A minibinder against a uracil-DNA glycosylase-like protein

The starting design is a 64-residue minibinder that lies with its first helix along a largely nonpolar helix of its target, a uracil-DNA glycosylase-like domain-containing protein from Cystobacterineae. All structures and binding effects described here come from computation, not experiment.

Target sequence: MPDLDNKICRGCPYHPSEGRVPPPRDGRAHVPLSAEINGSETLLLLQAPGINEWSDGKPLSSGENNSASQRFNAALAKAGKTREEFDIAEAVNCYPGQDERGRDLPPLSPVVKACSRWLAELIKEKQYKTVVLFGNVAAQALALAWFSDPTVARSITRIVKNRYINLVSVKSIAKALTEPEPEPEPEPE

Starting design: GRLRIIFEHDGEVLFEIEARDPTPEDRRLIARFLREGAKVLAARRVSREIVERLLRLAEELERR

In silico complex, binder last:
């Protein structure tokens, strides 16, 4: 569980002492997000909280006008799944902030590296069989966690991608995770 | 179609990656995972052979 007093967070560029992370809305204190734990063998790994997640203290906040969360929930509903069937975590547990135009920034690479140590601890504790990647930052974080600690490498047997925008739908991924190996695919050229 | 990668070392599967109907962007995502892994292993000086295999696989994935 991310903890600002831990060595991992004390050295992180997004630590509150560095002043980079804007405050959550509504006066909420700077608290790194924790994973949503539902006892699943499948982890959905996202990039970083947006302002809604940051203000609510939860991944994939269900607040109004959160189009990313709405798209995710719609994909789950279309697949006949609920979020309670998955564990959900962010690669980076603090809000990266916004640019001058109000667009959410991607997290800094040193932060992804530092925060991936929390991801490694989560994976070792829960022993997920499958991790679903939602974008490049998630891929980077998992690689950092996976290849830094052999114990993590033994915990995961399958990594499945999911593109957030295309939503190579949660339905397709859920099927791939629960069904026997499908027919052989055509040889690539 | 379906992309499936099984990466094995010393008789153990280190990871398995699946993607259905991968786009070029999907292939770049997988290549990113492999390259980041190669950097970590190189920094740990674990195995030059594994590092080189990961890098070659990343290059092959990004070719069509």
């Amino acid at each position: 569980m991310p903890d600002l007093d831990n060595k991992i967070c004390r050295g992180c560029p997004y630590h509150p002492s560095e002043g980079r992370v804007p405050p959550p809305r509504d006066g909420r204190a700077h608290v790194p997000l924790s994973a949503e734990i539902n006892g699943s063998e499948t982890l959905l790994l996202l990039q970083a909280p947006g302002i809604n997640e940051w203000s609510d203290g939860k991944p994939l906040s269900s607040g109004e006008n959160n189009s990313a969360s709405q798209r995710f929930n719609a994909a789950l509903a279309k697949a006949g799944k609920t979020r309670e069937e998955f564990d959900i975590a962010e690669a980076v547990n603090c809000y990266p902030g916004q640019d001058e135009r109000g667009r959410d920034l991607p997290p800094l690479s040193p932060v992804v590296k530092a925060c991936s140590r929390w991801l490694a601890e989560l994976i070792k504790e829960k022993q997920y069989k499958t991790v679903v990647l939602f974008g490049n930052v998630a891929a980077q974080a998992l690689a950092l966690a996976w290849f830094s600690d052999p114990t993590v490498a033994r915990s995961i047997t399958r990594i499945v991608k999911n593109r957030y925008i295309n939503l190579v739908s949660v339905k397709s991924i859920a099927k791939a995770l629960t069904e026997p190996e499908p027919e052989p695919e055509p040889e690539p050229e | 179609g379906r992309l499936r990668i099984i990466f094995e070392h010393d008789g153990e599967v280190l990871f398995e990656i699946e993607a259905r109907d991968p786009t070029p962007e999907d292939r770049r995502l997988i290549a990113r995972f492999l390259r980041e892994g190669a950097k970590v292993l190189a920094a740990r000086r674990v195995s030059r052979e594994i590092v080189e295999r990961l890098l070659r696989l990343a290059e092959e994935l990004e070719r069509r």

Binder Phe33, Val40 and Leu41, with Phe15 from the second strand, gather around target Phe147. Along the binder helix, Leu29 rests on target Gly135, Asn136 and Ala139, Arg32 and Glu36 meet target Gln140, and Arg44 lies against target Ser148 while hydrogen bonding to the Phe147 backbone. Binder Glu18 and Asp26 form salt bridges with target Arg158 and Arg163, respectively. Each variant is built on, and compared with, the best design so far.

The first variant, D26E+E36A+E59R, ranks far lower than the start. No reliable binding mode emerges. Lengthening binder Asp26 may disturb its pairing with target Arg163, and alanine offers less surface to target Gln140 than Glu36 did. Binder Glu59, on the second helix, had no regular partner.

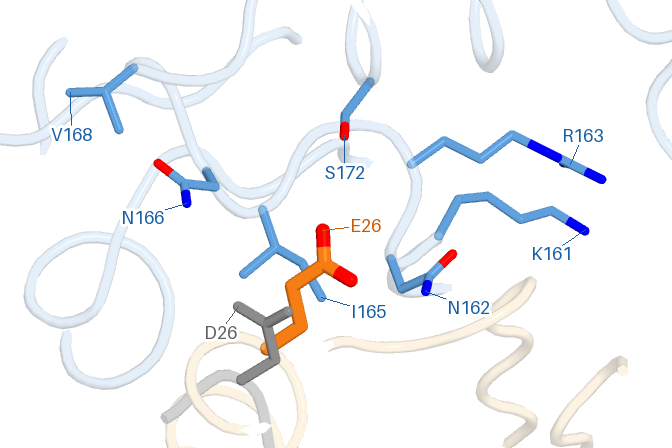
D26E near target Arg163, with the old side chain in gray, the new one in orange and target residues in blue. Throughout, dashed lines are the polar contacts of just the one model drawn; a bond that most other predictions lack is treated as absent in the text.

E36A+V40S is predicted to be very damaging. The binder settles in a different orientation, with Ala36 against target Trp146 and Phe147, and Ser40 hydrogen bonded to the backbone of target Pro150. Valine had covered target Leu144, Phe147 and Ser148, a mostly greasy patch that a small polar side chain probably suits poorly.

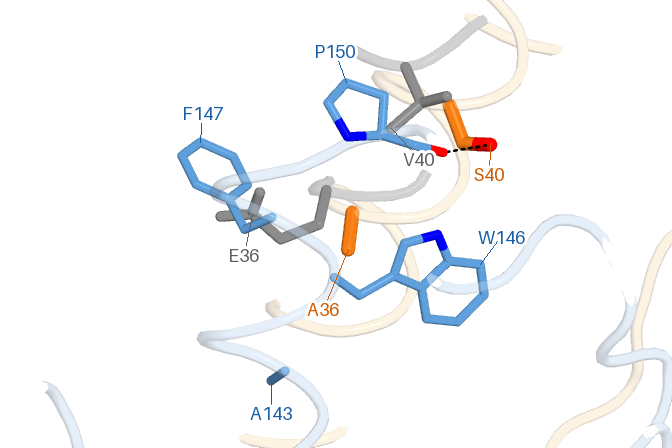
V40S and E36A near target Trp146, Phe147 and Pro150, with the old binder laid onto the new pose.

R2H+R64Q is predicted to be tolerated, ranking about level with the start, which is retained. The binder moves somewhat, but neither position, in the first strand or at the chain's end, holds a lasting contact before or after.

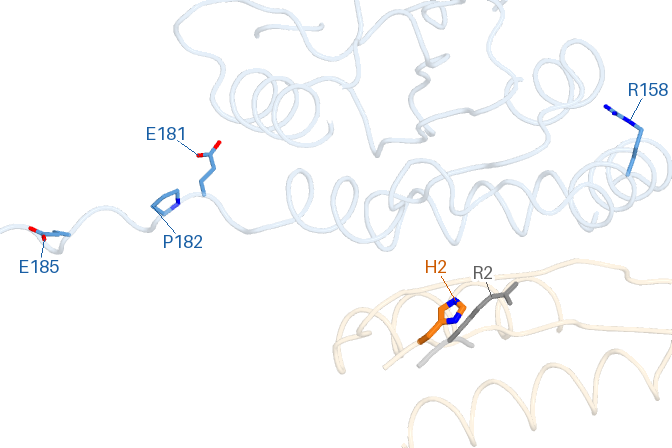
R2H near target Arg158 and Glu181.

With F15W+R44I, the design underperforms badly in silico, and its placement becomes uncertain. Tryptophan may be too bulky for the space binder Phe15 fills beside target Phe147, while the isoleucine side chain cannot replace the hydrogen bond from binder Arg44 to the target backbone.

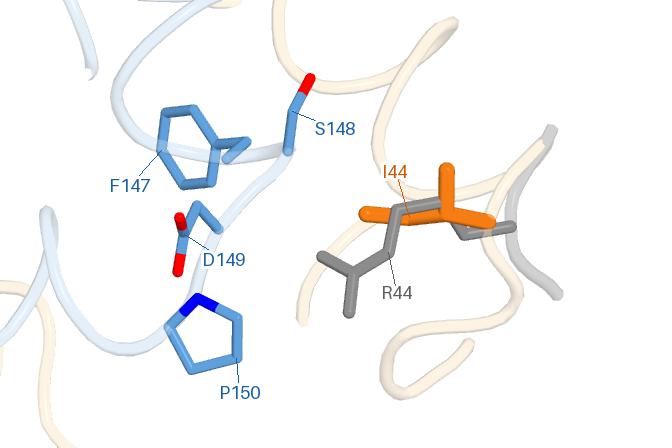
R44I near target Phe147 and Ser148, with the variant laid onto the earlier pose.

R2Y+E36A+G37T ranks far lower, with no dependable model of the complex. Binder Gly37 only grazes target Ala143 and Phe147, but a branched threonine there could hold the helices apart. Every variant carrying E36A has fared badly, though always with other substitutions.

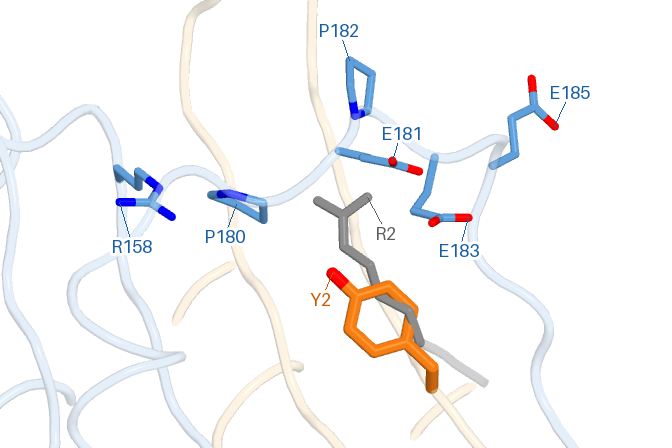
R2Y near target Arg158 and Glu181.

For R2I+R32A+L41I, the prediction is severe damage. The binder shifts, and Ala32 merely brushes target Asn136 where arginine had hydrogen bonded to Gln140. Binder Ile41 still meets Phe147, Ile2 reaches target Pro182, and Glu36 picks up target Ala143 and Leu144. These gains apparently do not offset the shortened side chain at 32 or the altered shape at 41.

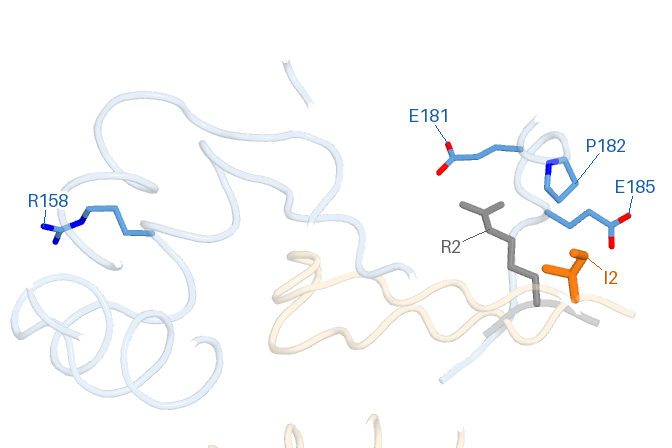
R2I near target Glu181 and Pro182.

The pair R2S+E36D underperforms in silico. Position 2 stays out of contact, while in a shifted complex the shorter Asp36 only skims target Gln140 and Ala143. Because the charge at 36 is preserved, reach may be what matters there.

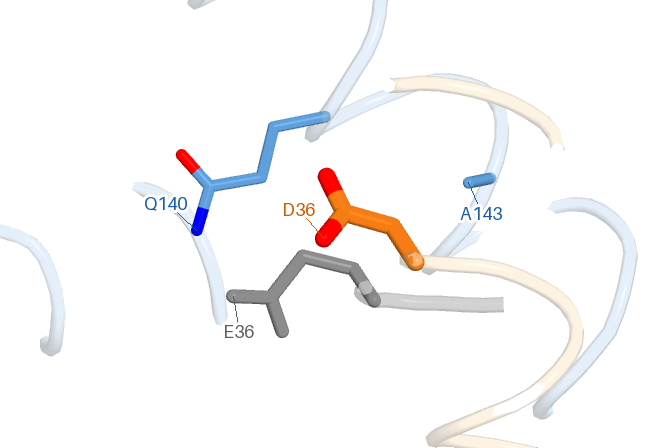
E36D near target Gln140 and Ala143.

R2M+F33L+G37A is predicted to be highly damaging, leaving no clear docking arrangement. The ring of binder Phe33 had spanned target Leu142, Ala143 and Phe147. Leucine probably fills that space less well, and even a methyl group at 37 may crowd the same patch.

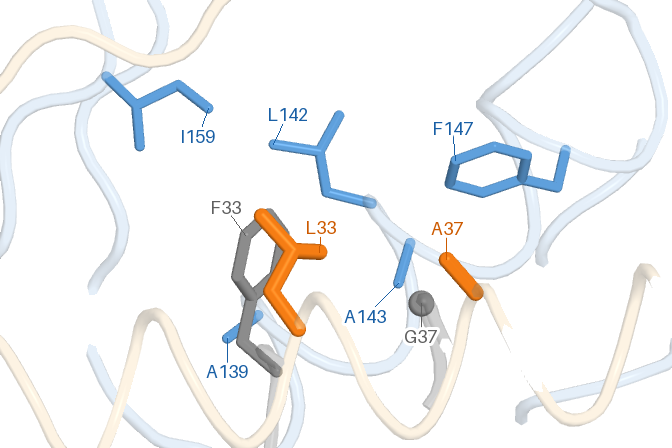
F33L and G37A near target Leu142, Ala143 and Phe147.

I17L+E18F+E25Q falls far lower in the ranking, and the binder cannot be placed with confidence. Of these binder residues, only Glu18 had a steady partner, so losing its salt bridge to target Arg158 is a plausible cause.

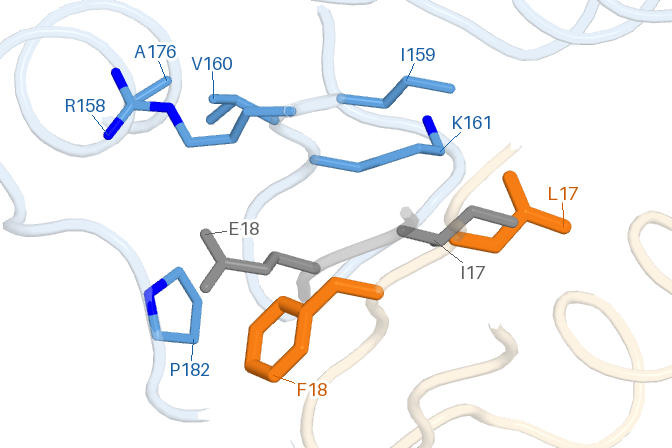
E18F and I17L near target Arg158, Ile159 and Val160.

R2V+E12Y ranks lower. The binder shifts, but neither strand position engages the target consistently in either design, so the contacts do not explain the decline.

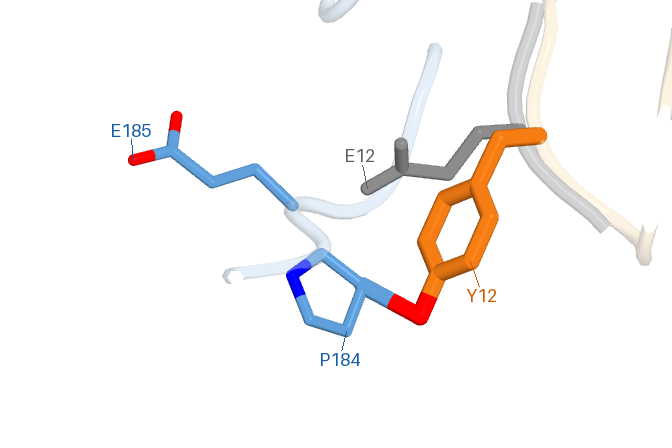
E12Y near target Pro184 and Glu185, with the old binder laid onto the new pose.

The combination E16F+R20K+R44F strongly underperforms in silico and yields no trustworthy complex. Binder Glu16 had only brushed target Thr157 and Arg158, and Arg20 had no regular contact. The clearest loss is again the hydrogen bond from Arg44, which a phenyl ring cannot donate.

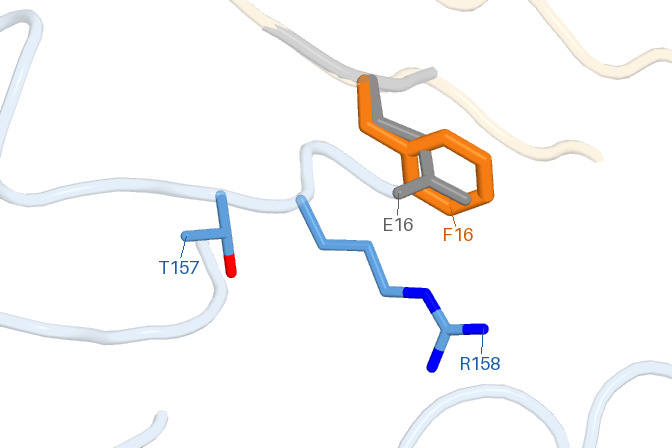
E16F near target Thr157 and Arg158, with the variant laid onto the earlier pose.

I6P+L29M outperforms the start in silico and becomes the best design so far. Binder Pro6, in the first strand, stays clear of the target, and Met29 rests on Gly135 without leucine's contacts to Asn136 and Ala139. The binder shifts, bringing its Arg32 against target Gln140 and its Glu36 against Ala143 and Leu144. Flexible methionine may let the helix seat better, or proline may act through the binder's fold.

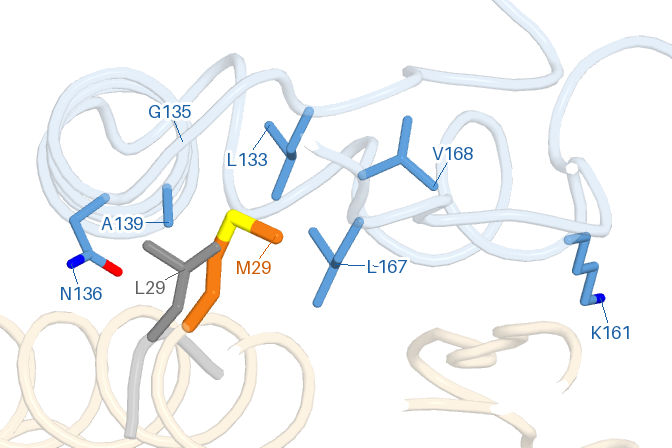
L29M near target Leu133, Gly135, Asn136 and Ala139.

On this new background, E16R+M29L+F33M ranks far lower. Binder Arg16 remains a glancing contact, and the restored Leu29 touches target Leu133, Gly135, Asn136 and Ala139. Met33, however, gives up Leu142 and Phe147, lying instead against Ala139, Ala143 and Leu167. Binder Arg32 also loses Gln140, and Glu36 loses Ala143. As with F33L, the result suggests that position 33 needs its aromatic ring.

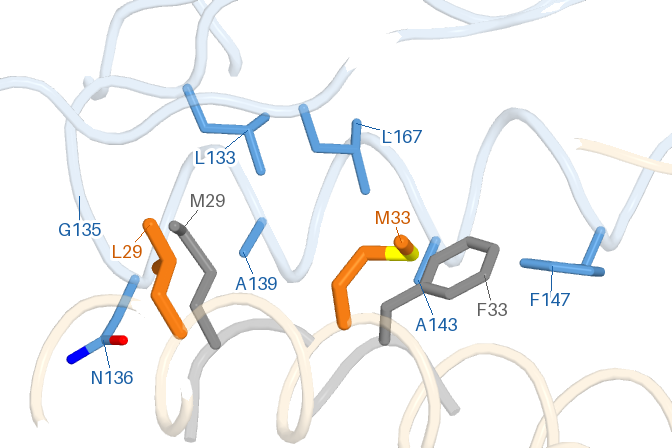
F33M and M29L near target Gly135, Ala139, Ala143 and Phe147.

R4Y+G37V is predicted to do heavy damage, and no convincing binding mode remains. Binder Arg4 had no lasting partner. Valine at 37 adds bulk facing target Ala143 and Phe147, and the similar results with threonine and alanine point to a lack of room.

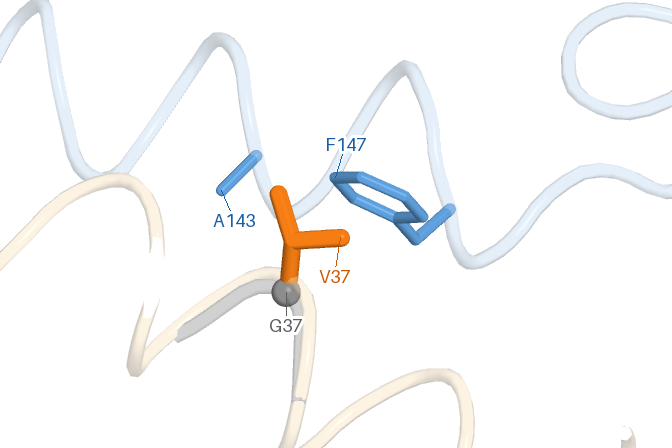
G37V near target Ala143 and Phe147, with the variant laid onto the earlier pose.

L14I+E16Q+R32L is predicted to be advantageous and is carried forward along with I6P+L29M. Binder Leu32 lies against target Asn136, abandoning arginine's hydrogen bond to Gln140, and Glu36 lets go of Ala143 and Leu144, so those contacts appear dispensable. On the second strand, Ile14 lightly touches target Val160 as well as Trp146 and Ile156, and Gln16 skims Ile165. Leucine may supply packing that alanine at 32 could not, though the credit cannot be divided.

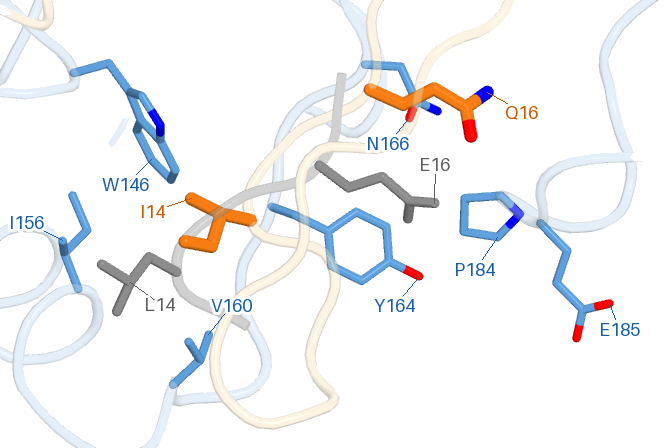
E16Q and L14I near target Trp146, Ile156, Val160 and Tyr164.

P6V+R44H+S47G ranks far lower than the best design so far. Binder Arg44, by now hydrogen bonded to the backbone of target Ser148, gives way to a histidine with no steady contact, probably because it is too short. Positions 6 and 47 stay off the target, though both substitutions could alter the binder's backbone. The binder shifts, and its Val13 meets target Tyr164 without rescuing the result.

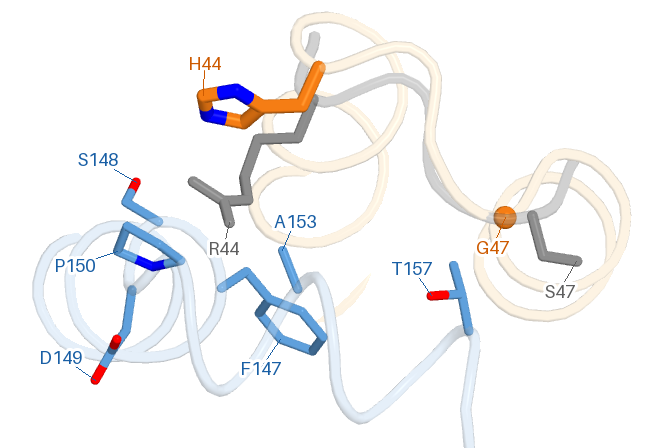
R44H and S47G near target Phe147, Ser148 and Pro150.

The best design overall carries I6P+L14I+E16Q+L29M+R32L. It ranks far higher than the start, and its interface is modelled with confidence.

Final design: GRLRIPFEHDGEVIFQIEARDPTPEDRRMIALFLREGAKVLAARRVSREIVERLLRLAEELERR

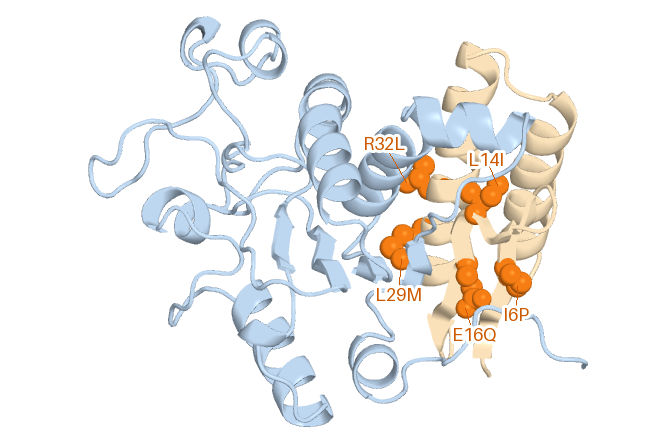
The whole final complex, with the target pale blue, the binder pale orange and side chains that differ from the start as orange spheres.

The predictions favor a binder that surrounds target Phe147 with nonpolar side chains: Phe15, Phe33, Val40 and Leu41, joined in the final model by Leu54 from the second helix. They favor an aromatic ring at 33, glycine at 37, the full reach of glutamate at 36 toward target Gln140, and arginine at 44 to hydrogen bond with the backbone near target Ser148. Toward the start of the binder's first helix, the preferred design sets Met29 on target Leu133 and Gly135, and Leu32 on Asn136.

At the rim, the final model pairs binder Arg2, Arg4 and Arg20 with target Glu181, Arg20 also with Glu179, and binder Asp21 with target Lys175. The value of these salt bridges is less certain, and binder Glu18 now sits near the like charge of Glu181. Since no substitution was tested alone, the firmest guidance comes from recurring patterns, which argue against adding a side chain at 37, shortening 36, removing the ring at 33 or replacing the arginine at 44.